# Side-chain swaps in a minibinder for a Sphingomonas PEP-CTERM protein

The target is a PEP-CTERM protein-sorting domain-containing protein from Sphingomonas.

Target sequence: MTTAFVIAVPASAATLVAGSTGVAPTGGVPAGQGTLLASQVFSGQAFTFAATFNQAVYLNAAGTLDFYFQVIRTGAGSISNQEIRSFTISDFGAYLVDGYASALDPDGTGLFIAANNPNLANGTPSPSTTTFGRSPSGSVVTIEFGANGLTGTENSATYIFRTNATAYNNQGTFGIIDGSTLQGLTFQPIAAVPEPATWAMMLVGFGGIGLGMRRRKPRTSVSFA

Starting minibinder: STEQLVQLIPMEVFAKIYKLGPGSPAYSEALFDYMEGYLKLQKKYRKQLKAQLDPDDPDADEEGFTNEEEFLQEMEKLKQRTMKKLQ

Every structure and every effect on binding described here comes from computation rather than experiment.

## Trial 1: L8H and M35K

What happens when L8H and M35K make two of the binder's hydrophobic residues polar?

Prediction: The variant is expected to be a much weaker binder than the starting design, which remains the incumbent, the best so far. In that design, L8 on helix 1 rests against target Q183, and M35 on helix 2 against target V140. The variant cannot be placed reliably, so its contacts are unknown. A charged lysine beside valine may be costly, but either swap could be responsible.

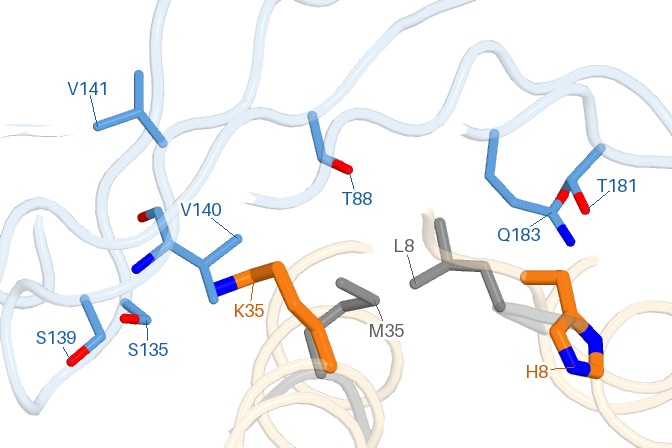
L8H and M35K laid onto the incumbent's pose near target Q183 and V140, with old side chains gray, new ones orange and target residues blue. In every panel, a dashed line is a polar contact in that particular model; the text goes by what most predictions agree on, which may be fewer bonds.

## Trial 2: Y27I and E63K

How does the binder respond to Y27I in helix 2 and E63K in a loop?

Prediction: The pair is predicted to impair binding severely. Binder Y27 only grazes target S86 and E144, and binder E63 has no lasting partner. One swap removes an aromatic ring and its hydroxyl, and the other reverses a charge. The variant's position becomes uncertain, and the sparse original contacts do not explain so large a loss.

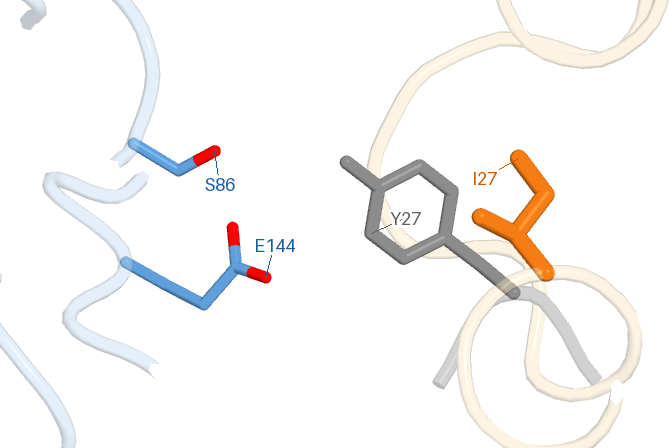
Y27I laid onto the incumbent's pose, beside target S86 and E144.

## Trial 3: L5F and Y18Q

What do L5F and Y18Q do in the binder's first helix?

Prediction: Together they are predicted to be very harmful. Binder L5 makes no steady contact, while Y18 lies against target R85. No dependable arrangement emerges for the variant. Glutamine may miss the broad surface that a tyrosine ring offers arginine, though the added bulk of F5 could also matter.

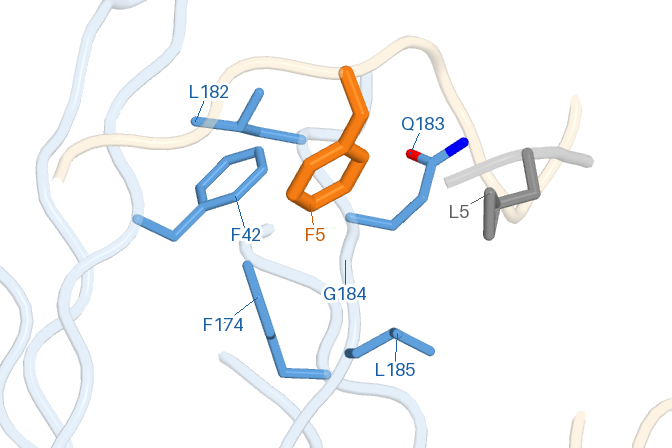
L5F laid onto the incumbent's pose, with target F42, F174 and L182 among the residues shown.

## Trial 4: E36T and L39D

How does helix 2 fare with E36T and L39D?

Prediction: A much weaker binder is expected. The incumbent's E36 hydrogen-bonds to target S135 and S137, and its L39 sits against target S90. The variant has no trustworthy placement. Threonine may be too short to reach the serines, and aspartate would bring a negative charge near target D91.

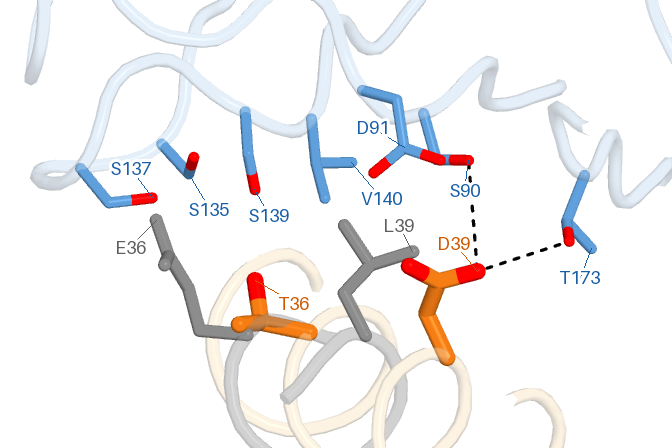
E36T and L39D with target S90, D91, S135 and S137.

## Trial 5: L39F

What if L39F alone puts an aromatic ring at this binder position?

Prediction: The swap is predicted to impair binding greatly. Phenylalanine is hydrophobic like leucine, but larger and flatter. The leucine meets target S90, whereas the variant's contacts cannot be established. The ring may be hard to accommodate as the starting design sits on the target.

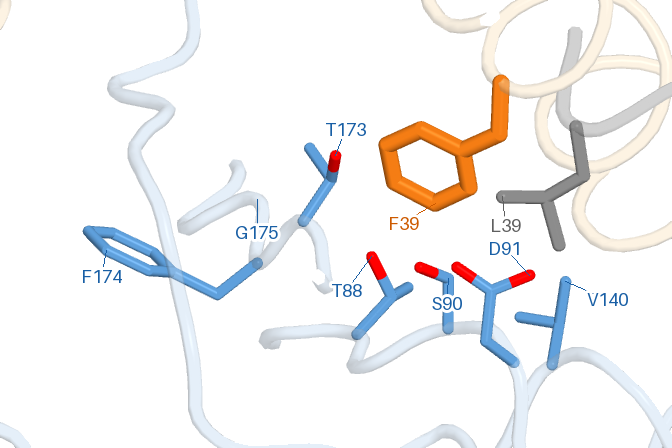
L39F among target T88, S90, V140, T173 and F174.

## Trial 6: M11Y

What is the effect of M11Y in helix 1?

Prediction: This variant is expected to be a weaker binder. Binder M11 nestles against target F47 and S180, while tyrosine meets target G179 instead. New contacts from binder L8 to target G175 and binder R46 to target L185 apparently do not compensate. Flexible methionine may simply fit the F47 ring better.

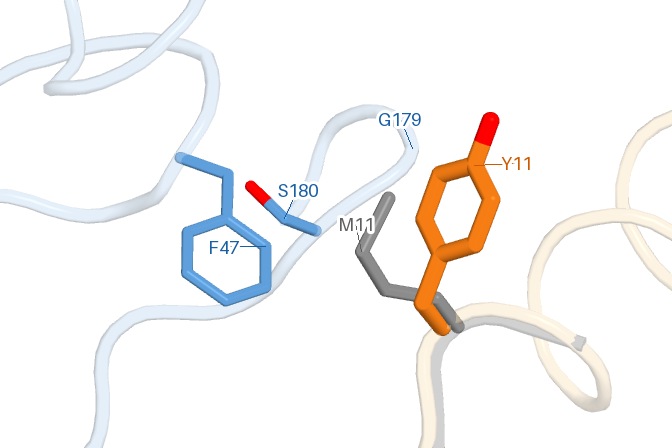
M11Y beside target F47, G179 and S180.

## Trial 7: M11L

And what about M11L, a more conservative swap at the same binder position?

Prediction: Leucine is predicted to be very harmful, and the starting design is still the incumbent. With no reliable placement, it is unclear what replaces methionine's contacts with target F47 and S180. Since both a ring and a branched chain do worse, shape and reach probably matter here as well as hydrophobicity.

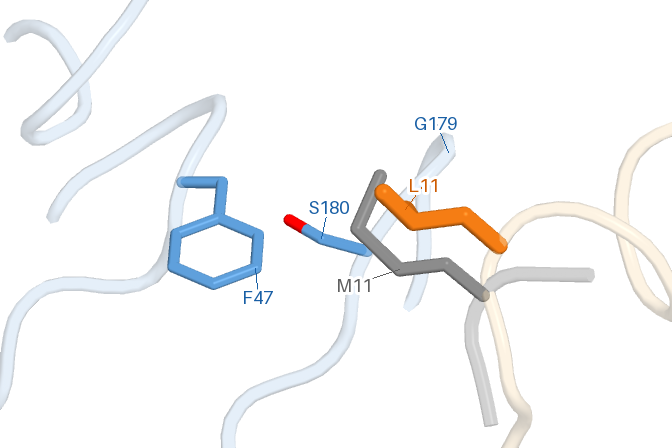
M11L beside target F47, G179 and S180.

## Trial 8: P10T

What follows when P10T replaces a proline within helix 1?

Prediction: The swap is predicted to improve binding greatly, and it carries forward in the new incumbent. Binder P10 has no steady contact, and T10 only brushes target G179 and T181, but the whole binder shifts. Its Q4 and Q7 now meet target F47, and its L31 meets target T142. In exchange, binder V6 and L8 leave target Q183, and binder M11 leaves F47.

Proline constrains the backbone and lacks the amide hydrogen that helices use for bonding. The benefit may therefore come more from letting the helix settle differently than from threonine's own contacts.

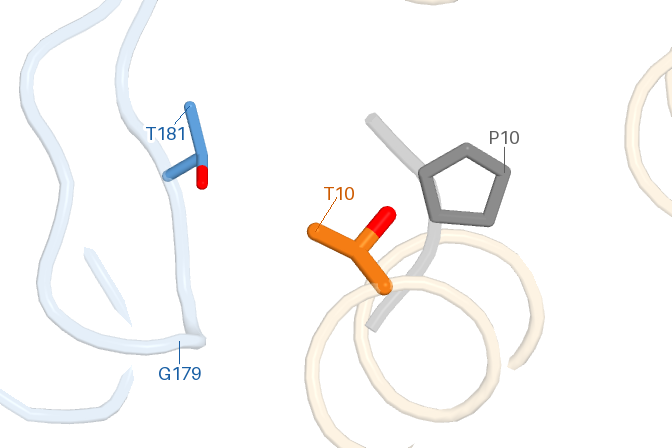
P10T beside target G179 and T181.

## Trial 9: F14W and L39F

How does the new incumbent take two larger side chains, F14W and L39F?

Prediction: The result is expected to be a stronger binder, and it becomes the incumbent with both swaps kept. On helix 1, W14 retains phenylalanine's contacts with target I177 and G179. On helix 2, L39 touches target T173 and F174, and F39 extends that patch to T88, I89, S90 and V140.

Elsewhere, binder L8 and M11 gain contact with target F47, and binder T10 hydrogen-bonds to target T181. Binder Y38 loses hydrogen bonds to target T181 and Q183, as does binder K43 to target Q171.

L39F alone is predicted to be very harmful in the starting design, so the shift after P10T may have made room for the ring. W14 arrives with it, however, and neither swap can take sole credit.

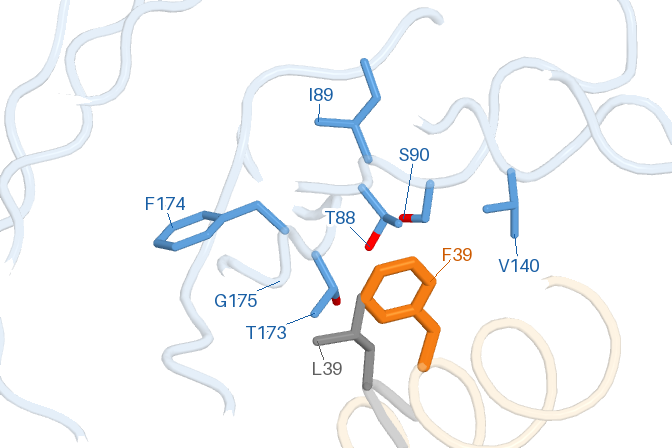
L39F among target T88, I89, S90, V140, T173 and F174.

## Trial 10: L31D

What does L31D do by adding an acid to helix 2?

Prediction: It is predicted to impair binding severely. Binder L31 leans on target T142, whereas aspartate sits close to the negatively charged target E144. Binder F32 also loses contact with T142, and the hydrogen bond from binder T10 to target T181 disappears. Charge repulsion and lost packing are the likely causes.

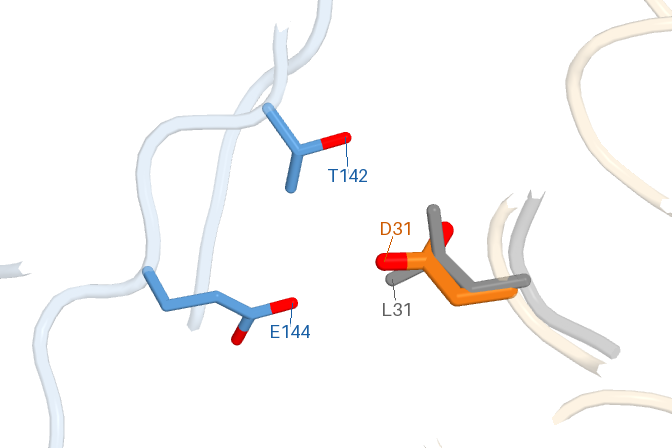
L31D beside target T142 and E144.

## Trial 11: M11R and R46V

What if M11R adds an arginine to helix 1 while R46V removes one from helix 2?

Prediction: The combination is predicted to be very harmful. Binder M11 fits against target F47, G179 and S180, but arginine only skims I79 and G179. Binder R46 hydrogen-bonds to target T173 and the Q171 backbone and lies against L185; valine keeps just a faint touch of L185. Nearby hydrogen bonds also rearrange. Both positions lose contacts, so both may contribute.

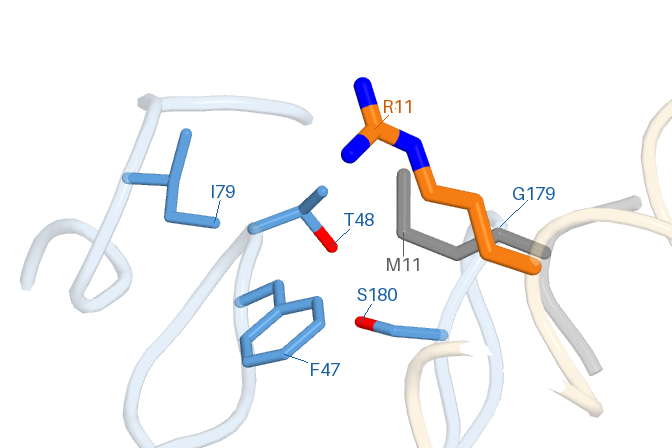
M11R with target F47, I79, G179 and S180.

## Trial 12: Q42T

How does Q42T, a shorter polar side chain on helix 2, compare?

Prediction: The variant is expected to be a much weaker binder. Binder Q42 lies against target Q183 and hydrogen-bonds to it, while threonine scarcely reaches Q183 or T173. Binder T10 loses its bond to target T181, and binder F39 loses target I89. Polarity alone seems insufficient without glutamine's length.

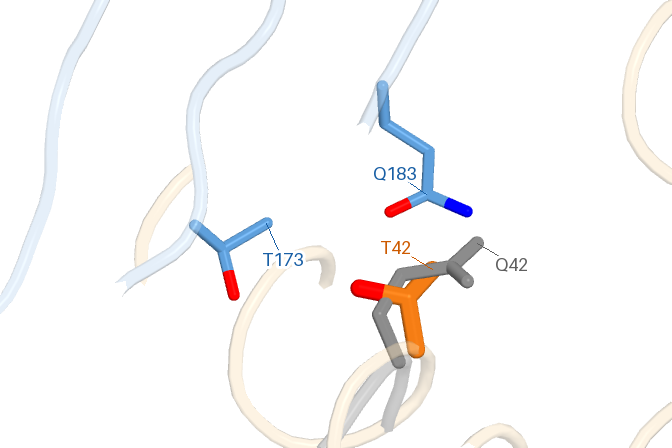
Q42T beside target T173 and Q183.

## Trial 13: A51K

What comes of adding a positive charge to helix 2 with A51K?

Prediction: The swap is predicted to be harmless, with about the same result as the incumbent, and it is not kept. Neither alanine nor lysine makes steady contact with the target here, which probably explains the tolerance.

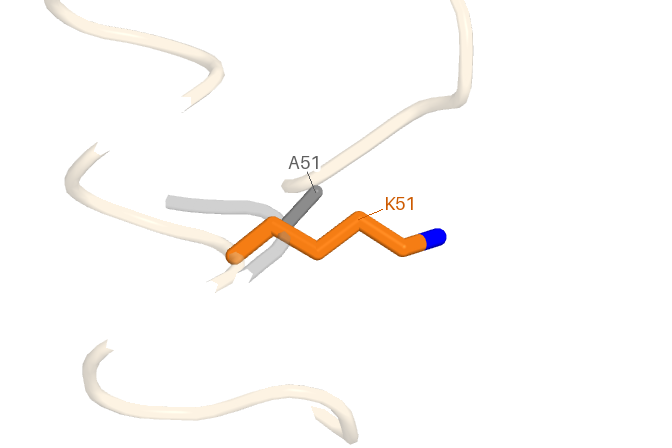
A51K, with no target residue close enough to show.

## Trial 14: L8F and R46G

How do L8F and R46G, enlarging one binder side chain and deleting another, play out?

Prediction: They are predicted to impair binding greatly. Binder F8 meets target F47 just as leucine does. Glycine gives up all of arginine's contacts with target Q171, T173 and L185, although binder L49 now reaches L185. Binder T10's bond to target T181 also goes. The missing arginine is the likelier cause, but the pair does not isolate it.

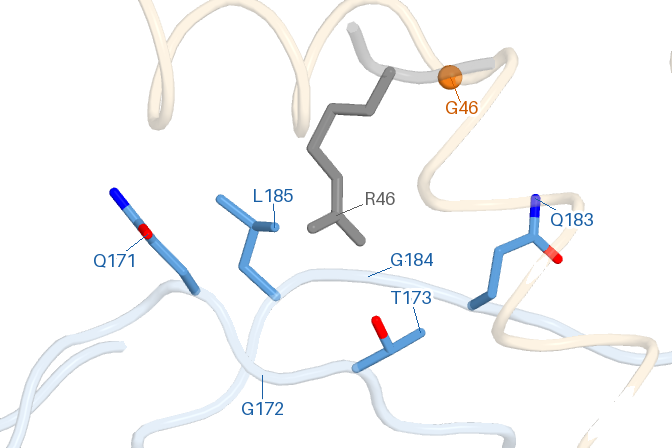
R46G with target Q171, T173 and L185.

## Trial 15: M35Q and R46L

What happens to helix 2 with M35Q and R46L?

Prediction: A much weaker binder is expected. The incumbent's M35 rests on target T88 and I177, and its R46 bonds to target Q171 and T173. The variant's placement is too uncertain to assign contacts. Leucine cannot supply arginine's side-chain hydrogen bonds, and polar glutamine may suit I177 poorly.

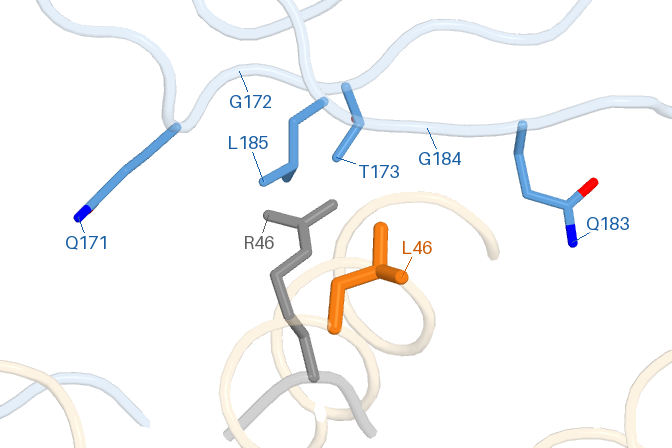
R46L with target Q171, T173 and L185.

## Trial 16: M11H and M35V

What if M11H and M35V replace a methionine on each contacting helix?

Prediction: These swaps are predicted to be very harmful. Binder H11 trades packing against target F47, G179 and S180 for hydrogen bonds to the G179 backbone. Binder V35 keeps target T88 but exchanges I177 for V140, which binder F39 loses. Binder W14 gains a hydrogen bond to target T181, while binder T10 and Y18 lose theirs to T181 and G179, respectively. The new bonds seem unable to offset the losses.

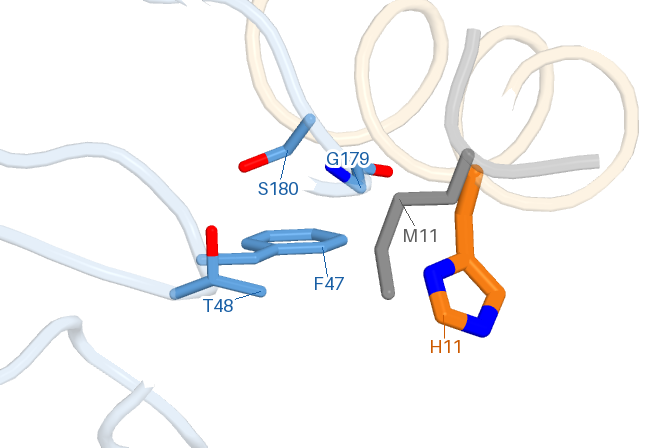
M11H beside target F47, G179 and S180.

## Trial 17: R46E and D57P

How does the binder handle the charge reversal R46E together with D57P in a loop?

Prediction: The pair is predicted to impair binding severely, leaving the incumbent unchanged. Binder E46 loses arginine's hydrogen bonds to target Q171 and T173 and only grazes L185. Binder T10's bond to target T181 and binder F39's contact with target I89 also vanish. Neither D57 nor P57 engages the target steadily. Glutamate's inability to donate those hydrogen bonds is a plausible cause, though proline could affect the binder's fold.

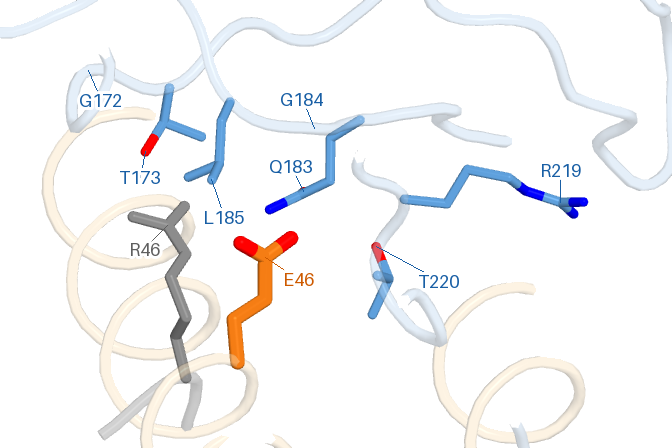
R46E with target T173, Q183 and L185.

## The final design: P10T, F14W and L39F

The best design overall comes from trial 9 and is expected to be a much stronger binder than the start, with a confidently predicted interface.

Final sequence: STEQLVQLITMEVWAKIYKLGPGSPAYSEALFDYMEGYFKLQKKYRKQLKAQLDPDDPDADEEGFTNEEEFLQEMEKLKQRTMKKLQ

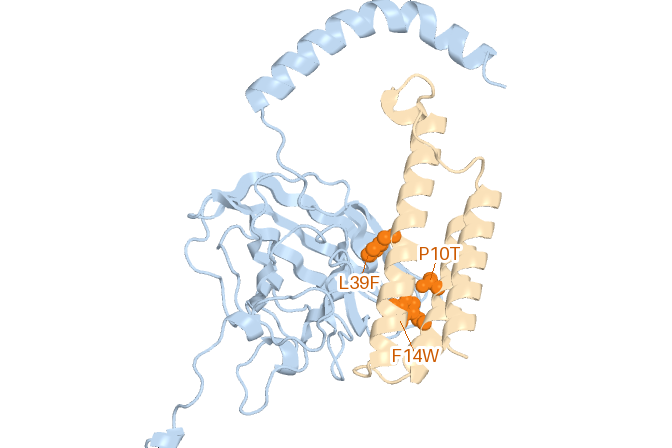
The whole final complex, with the target pale blue, the binder pale orange and the changed side chains T10, W14 and F39 as orange spheres.

## What this target wants from a binder

On helix 1, the predictions favor threonine over proline at position 10, where it ends up hydrogen-bonding to target G179 and T181. They also favor flexible methionine at 11, which joins binder Q4, Q7 and L8 around target F47. The binder's aromatic W14 and Y18 cover target I177 and R85, respectively.

On helix 2, the favored design lays hydrophobic L31, F32, M35 and F39 across a target surface that includes T88, V140, T142 and I177. The ring at 39 is favored only alongside T10 and W14. Long polar side chains border this patch: binder Y27 reaches target E144, E36 reaches target S135 and S137, Q42 reaches target Q183, and R46 reaches target Q171 and T173. Binder K43 adds a salt bridge to target D91.

The predictions argue against an acid at binder position 31, shortening Q42, and replacing M11 with leucine or tyrosine. Every variant lacking M35 or R46 is also expected to be a much weaker binder, so both look worth keeping, although that evidence comes entirely from paired swaps.